A phenylalanine sits on a strand of our target, a PsbP C-terminal domain-containing protein from Planctomycetaceae, and two greasy side chains of the starting 75-residue minibinder lean against its ring. Every structure and binding effect here comes from computation, with nothing measured.

Target: MSSRIWLLLITLVVATGCESRPSAPVLSDAPVYQNDQAGFRFRVPDGWLQTASTYLPPGELESERFVVRYQMRSPEQGANLQVLAVNDAPGLDLAEHHAGPSFRVDRWKPQAEPEALEIGGADGVRLVYSGRIGKREMTKEIVAFRRDDGRVYSFVGLFWSTDEKARQQIRRAVESIVWRG

Starting binder: MNELGINKDDFTEEQIKALKELRKRVGKKPGILDIVYIKKEDVDKFIKEEGLGDTPKAVIPSANPDYAFLFILRQ

This is the structural model for those sequences.
Amino acid sequence: MSSRIWLLLITLVVATGCESRPSAPVLSDAPVYQNDQAGFRFRVPDGWLQTASTYLPPGELESERFVVRYQMRSPEQGANLQVLAVNDAPGLDLAEHHAGPSFRVDRWKPQAEPEALEIGGADGVRLVYSGRIGKREMTKEIVAFRRDDGRVYSFVGLFWSTDEKARQQIRRAVESIVWRG
Amino acid sequence: MNELGINKDDFTEEQIKALKELRKRVGKKPGILDIVYIKKEDVDKFIKEEGLGDTPKAVIPSANPDYAFLFILRQ
């Protein structure tokens, strides 16, 4: 069985009998990441390097299960966008969860109150933190979505706090998210 | 911490073939598979800058003719 991965163009599809990808122009300047299992797609920032990582256990590939870390990074200044998923649970405090250790920072300092927003058919929350990596003040900006599959999907941006270009590239990527119902 | 889940059905037939060939070369040992989506013109530079000369890897075409998938098997 082959999988359709990220090359699907966003298109309007008539509910009955139409092709999922009619002869529409290919998006030549910005790749689209699509994850059918998680039910979303979004536009990767132009020129950013996409990487997915998974553990491969010993043995035959056919019996293997994969856990994937998906991230992309800016070629110029090492800005990063990761997509993470955790199981949702009663009492999961997203602001406290994302203030914890990541990117070699032990504790991220909140920079704003959580901001509710809606993107691509799903309700989310924006969380903004600062931290120091080496000599650089960094911003970690997350948009997290609690989904009906019982998971929380977090789009975690990391960039130098003065890197307005990376901030806007990450925001545009997150704003391009489309969720399947 | 927790990450997006995928399974074998999320790979194309060409990607599965390439991964099977890579694993034959290393004896099907456990490891980390990195998949990098990258412009074809940048593949050699990326391999050099990341120090991957001796690391098992494969370049697989993508539907976008300017890009490829670079599979990297790390132990």
């Amino acid at each position: 069985m082959s999988s359709r991965i990220w090359l699907l163009l966003i298109t309007l599809v008539v509910a009955t009998g139409c092709e999922s990808r009619p002869s529409a122009p290919v998006l030549s300047d910005a790749p689209v990441y699509q994850n059918d299992q998680a039910g979303f797609r979004f536009r990767v920032p132009d020129g950013w390097l996409q990487t997915a990582s998974t553990y491969l256990p010993p043995g035959e590939l056919e019996s293997e299960r994969f856990v994937v870390r998906y991230q992309m990074r800016s070629p110029e200044q090492g800005a990063n966008l990761q997509v993470l998923a955790v199981n949702d649970a009663p009492g999961l405090d997203l602001a406290e969860h994302h203030a914890g250790p990541s990117f070699r920072v032990d504790r991220w300092k909140p920079q704003a109150e959580p901001e509710a927003l809606e993107i691509g058919g799903a309700d989310g929350v924006r969380l903004v933190y600062s931290g120091r990596i080496g000599k650089r003040e960094m911003t970690k900006e997350i948009v997290a979505f609690r989904r009906d599959d019982g998971r929380v999907y977090s789009f975690v941006g990391l960039f130098w706090s003065t890197d307005e270009k990376a901030r806007q590239q990450i925001r545009r990527a997150v704003e391009s998210i489309v969720w399947r119902g | 911490m927790n990450e997006l889940g995928i399974n074998k059905d999320d790979f194309t037939e060409e990607q599965i073939k390439a991964l099977k060939e890579l694993r034959k070369r290393v004896g099907k040992k456990p490891g980390i598979l990195d998949i990098v989506y990258i412009k074809k013109e940048d593949v050699d530079k990326f391999i050099k800058e990341e120090g991957l000369g001796d690391t098992p890897k494969a370049v697989i075409p993508s539907a976008n003719p300017d890009y490829a998938f670079l599979f990297i098997l790390r132990q």

That phenylalanine is the target's F66, touched by the binder's I6 and F11. Nearby, the binder's second strand pairs with the target's Q50–L56 stretch. Each mutant below carries one or two swaps in the binder and is compared with the current lead, the best design so far.

## G5E+G31A

The binder's G5, in a loop, only grazes target Q37 and F66, while G31, in the second strand, hydrogen-bonds backbone to backbone with target L56. The mutant is predicted to be a far better binder than the starting design and becomes the current lead.

The pose shifts, E5 forms a salt bridge with target R65, and A31 keeps the backbone bond. Charge pairing may help, as may replacing floppy glycines, but neither swap can claim the credit alone.

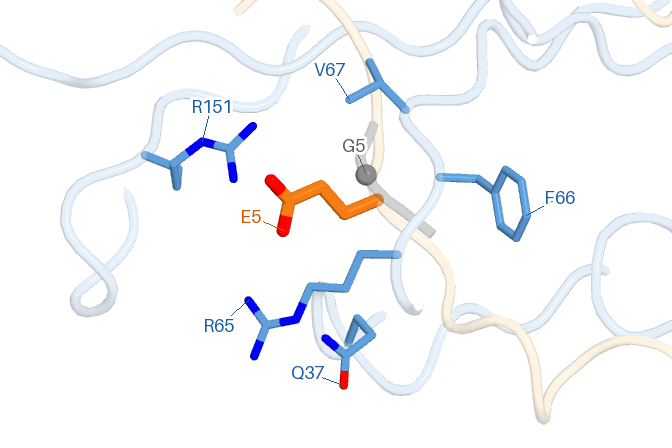
G5E near target R65, F66 and V67, with the old side chain gray, the new one orange and target residues blue. Throughout, dashed lines are the polar contacts of just the one model drawn; only those that persist from model to model count as bonds in the text.

## L4F

The binder's L4 nestles among target F40, Y70, V83 and Y153, with a backbone bond to V68. With phenylalanine there, predicted binding deteriorates sharply.

The ring reaches target N35 and A85 but loses Y70, and binder K8 slips off target E64 and F66. The bulkier group probably fits this hydrophobic pocket poorly.

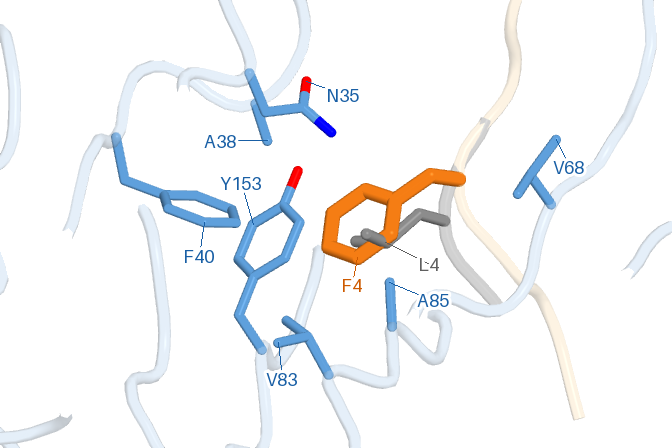
L4F among target N35, F40, V83, A85 and Y153.

## K8T

On the binder's first strand, K8 lies against target E64 and F66 and hydrogen-bonds to the backbones of L61 and E64. Threonine is a computed regression from the current lead.

T8 still touches target F66 and finds the backbone of E62, but the L61 and E64 contacts go. Lysine's reach and positive charge likely suit this acidic loop better.

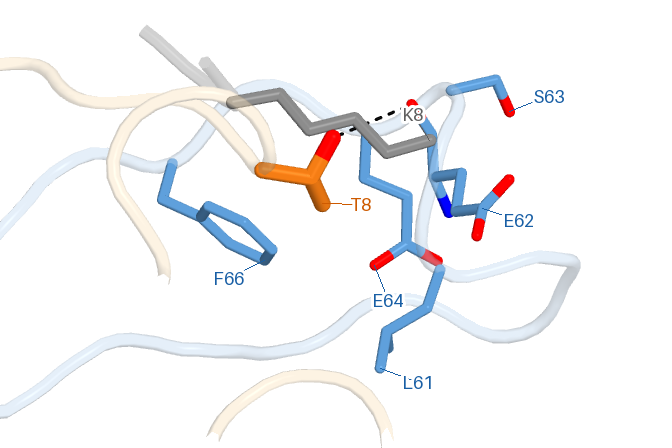
K8T beside target L61, E62, E64 and F66.

## R23S

From the binder's first helix, R23 rests on target L56 and hydrogen-bonds to the backbones of P57 and G59. Serine is predicted to leave a poorer binder.

S23 makes no lasting contact, and binder K28 lets go of target G59. It seems to take a long hydrogen-bond donor to reach this loop's carbonyls.

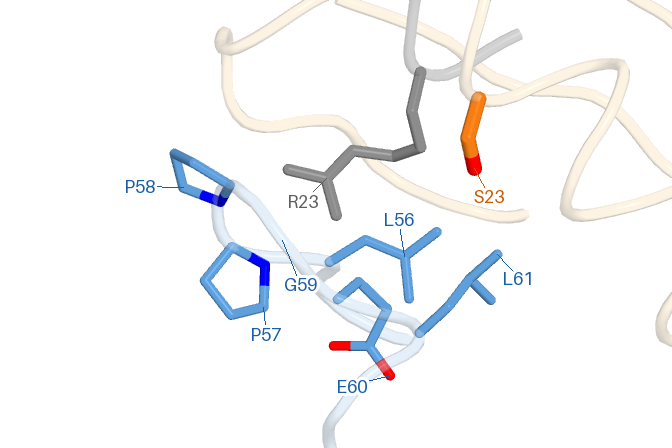
R23S by the target's L56–L61 stretch.

## L4I

Back at the binder's L4, which touches target F40, Y70, V83 and Y153, this swap changes only the side chain's shape. It greatly decreases predicted affinity.

I4 keeps target Y70, V83 and the V68 backbone bond but loses F40 and Y153, and binder K8 again loses contacts. Since phenylalanine also fares badly, the pocket appears to select for leucine's shape as well as its greasiness.

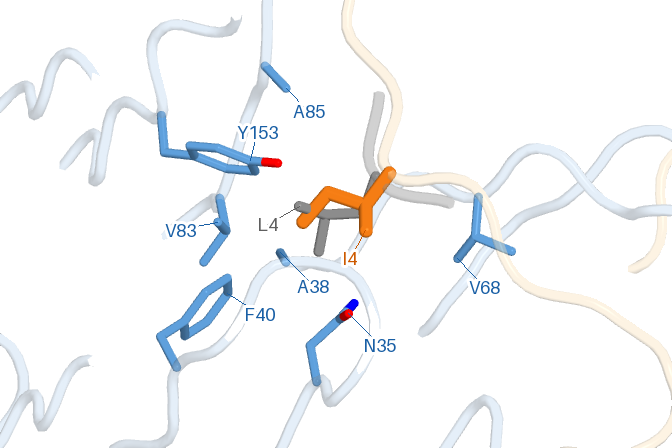
L4I among target F40, V68, V83 and Y153.

## L73N

L73, on the binder's fourth strand, just brushes target L56. Once asparagine is introduced, the binder is expected to be much weaker.

N73 makes the same faint contact, so the local interface explains little. The pose shifts, and binder K8 and K28 lose contacts. Perhaps the leucine supports the binder's own core, where a polar amide would be costly.

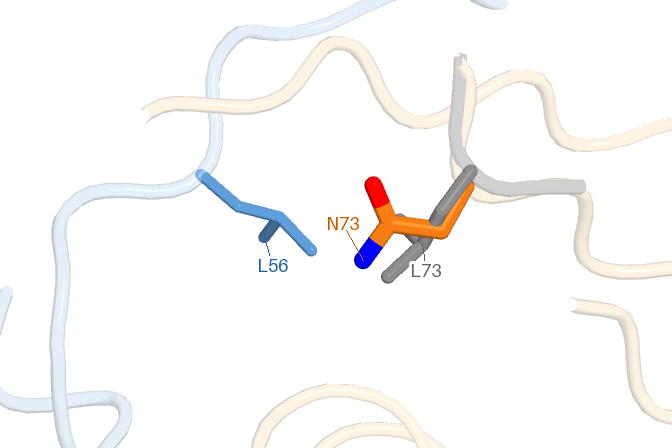
L73N near target L56.

## P30F+V36A

The binder's P30, just before the second strand, sits against target Y55 and P58, and V36, within the strand, touches target L49. This mutant is modelled as a worse binder than the current lead.

Both new residues merely skim the target, and binder K28 loses target G59 and E60. Removing proline may loosen the turn and alanine may be too small, but the effects cannot be separated.

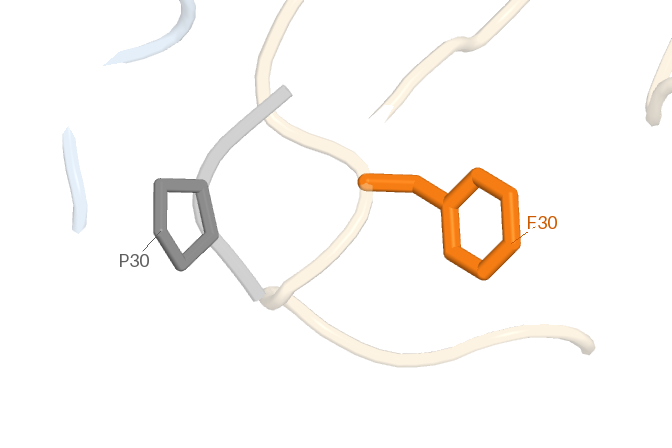
P30F, with the old binder laid onto the new pose and no target residue close enough to draw.

## K29D+Y37D

The binder's loop residue K29 hardly meets target L56 and P58, while Y37 pairs its backbone with target Q50. Predicted binding declines with the two aspartates.

D37 keeps that pairing and adds a hydrogen bond to Q50, and D29 stays peripheral, so the contacts don't explain the drop. Aspartate's poor fit in strands is one possibility.

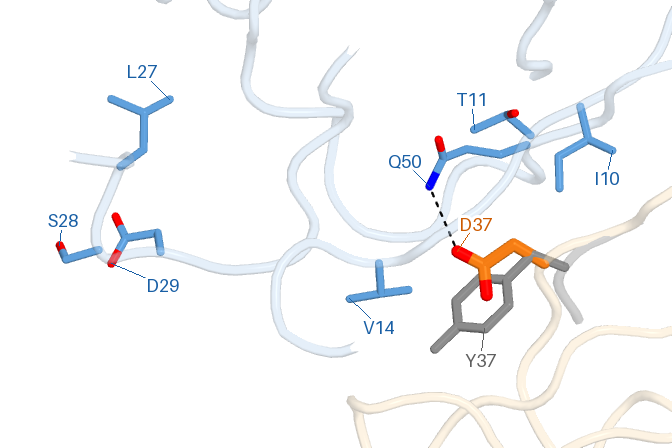
Y37D near target L27, S28, D29 and Q50.

## D10P

D10, on the binder's first strand, has no stable contact with the target. Proline here is a predicted step back.

P10 touches target F66, but the pose shifts and binder K8 loses target L61 and F66. Proline lacks a backbone NH and may distort the strand.

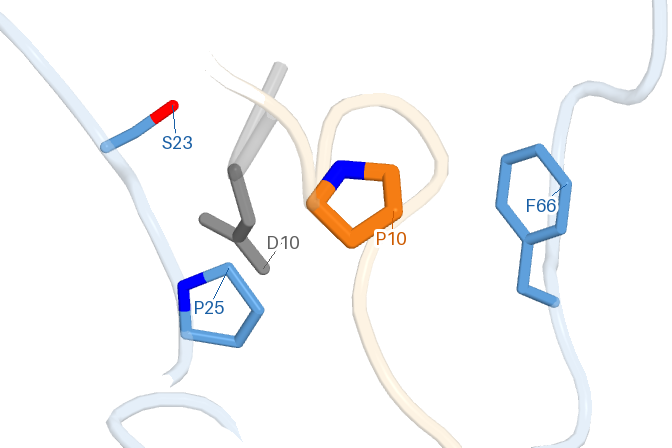
D10P near target S23, P25 and F66.

## R23K+A63E

The binder's R23 touches target L56 and bonds to the backbones of P57 and G59, while A63, in a loop, grazes target S23. The pair is predicted to make a better binder, and both swaps join the current lead.

K23 keeps both hydrogen bonds, consistent with a long donor being what matters, and E63 has no settled contact. Binder E3 even loses its salt bridge with target R69. The contacts don't account for the gain.

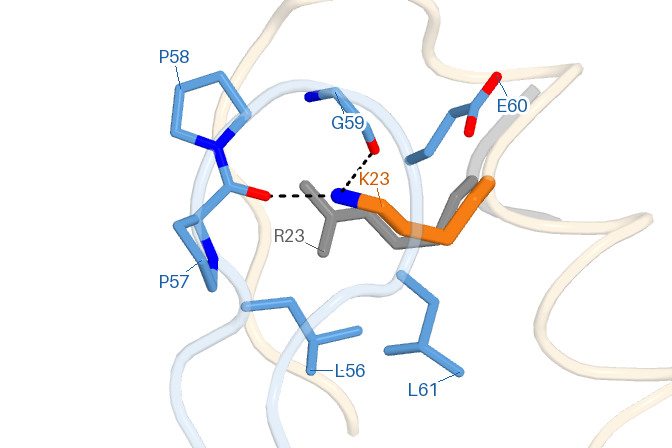
R23K by target L56, P57 and G59.

## D10M+D34H

The binder's D10 now grazes target Q37, and D34, on the second strand, hydrogen-bonds to target S53. Together the swaps decrease predicted affinity.

M10 makes only glancing contacts, while H34 trades the hydrogen bond for packing against target I10, T11 and S53. That trade may be unfavorable, though either swap could be responsible.

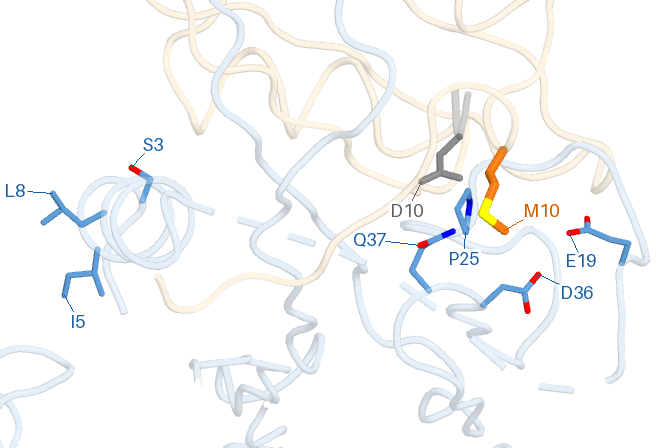
D10M near target P25, D36 and Q37.

## E3D+L4I

In the binder's opening loop, E3 touches target V67 and makes backbone bonds to A85 and R151, while L4 occupies its pocket. With both swaps, the modelled binder becomes weaker.

D3 forms a salt bridge with target R69, but I4 again loses F40 and Y153. Given its earlier showing alone, isoleucine is the likelier cause.

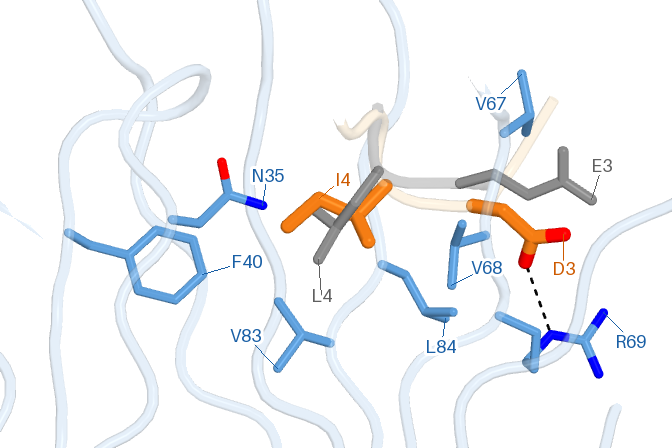
E3D+L4I among target F40, V67, V68, R69 and V83.

## F11M+E63Q

The binder's F11, just past the first strand, leans on target F66, and E63 has no persistent partner. The mutant is computed to bind worse than the current lead.

M11 still touches F66, Q63 remains unengaged, and binder E3 loses its bond to target R151. A flexible chain may cover F66 less well than a ring, but the lost charge could matter too.

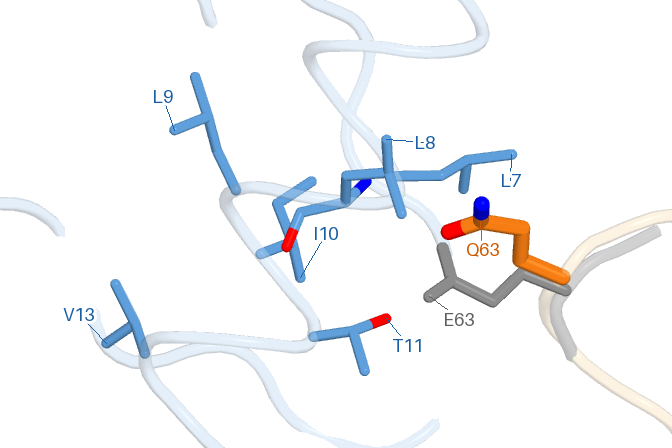
E63Q near target L7, L8, L9, I10 and T11.

## D9L

D9, on the binder's first strand, holds no steady contact with the target. With leucine, predicted binding improves, and this mutant becomes the current lead.

L9 settles against target V26, L27 and V68 and pairs its backbone with F66. Covering this hydrophobic patch, which suits a charged aspartate poorly, probably drives the gain. The pose also shifts: binder L4 leaves target F40 and moves its backbone bond from V68 to A85, while binder E3 regains target R69.

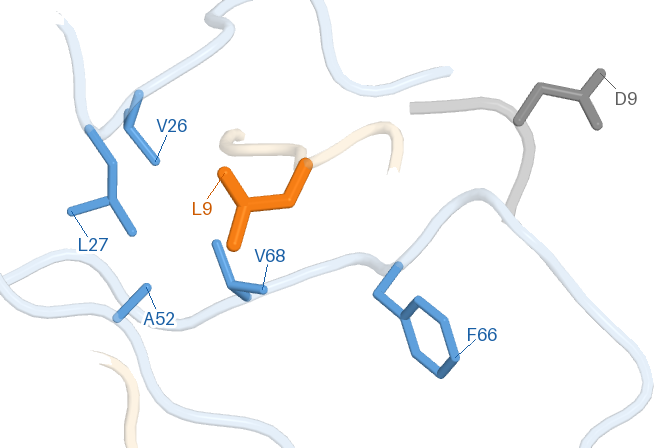
D9L by target V26, L27, F66 and V68, with the old binder laid onto the new pose.

## N7A+E50D

The binder's first-strand N7 now touches target V26, V68 and Y70 and hydrogen-bonds to Y33, while E50, on the second helix, forms a salt bridge with target R73. Shortening both is a predicted regression.

D50 keeps the salt bridge, but A7 retains only a backbone bond to target V68. That points toward the lost asparagine, though neither swap is tested alone.

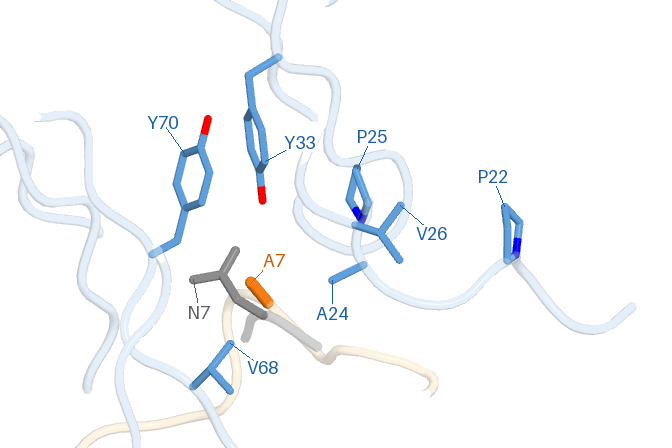
N7A among target V26, Y33, V68 and Y70.

## E3Y+L33M

The binder's E3 pairs with target R69 and touches L84, and L33, on the second strand, lies against target T54 and L56. The swaps are expected to leave a poorer binder.

The pose shifts. Y3 touches target L84 and V86 but gives up the salt bridge, while M33 keeps its contacts and adds F66. The extra packing may not repay the lost charge pair, though either swap could be the cause.

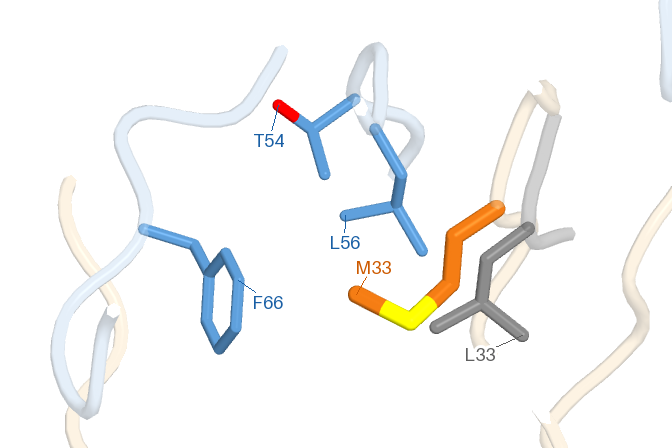
L33M beside target T54, L56 and F66.

## What the target wants

The best design overall carries G5E, D9L, R23K, G31A and A63E. It is predicted to bind far better than the start, with a confidently modelled interface.

Final binder: MNELEINKLDFTEEQIKALKELKKRVGKKPAILDIVYIKKEDVDKFIKEEGLGDTPKAVIPSENPDYAFLFILRQ

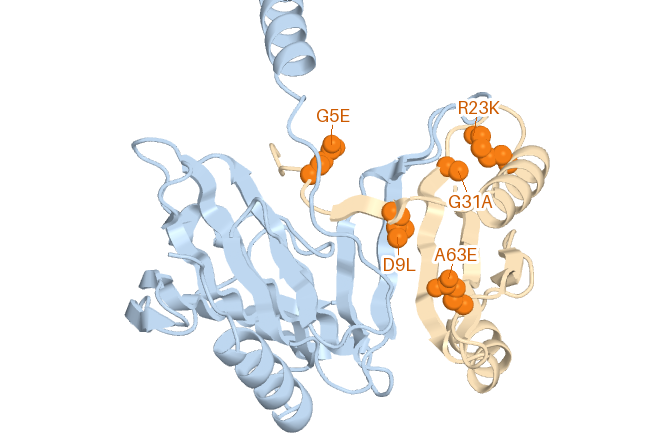
The final complex, with the target pale blue, the binder pale orange and side chains that differ from the start as orange spheres.

The predictions favor a binder that pairs backbones in two places: its first strand along target F66 and V68, and its second along target Q50–L56. On the first, they favor hydrophobic L9 over target V26, L27 and V68, and a long, positive K8. The binder's helix needs a long donor at position 23, lysine or arginine, for the backbones of target P57 and G59.

Leucine is preferred at binder positions 4 and 73, although both were tested before the last shift in pose. Paired swaps give weaker support for keeping binder N7 by target Y33, F11 on target F66, P30 against target Y55, and acidic residues facing target R69 and R73.

The predictions argue against reshaping L4, putting a polar residue at binder position 73, shortening the side chains at 8 or 23, or placing proline in the first strand. New contacts alone are a poor guide, since several mutants gain some and are still predicted to bind more weakly.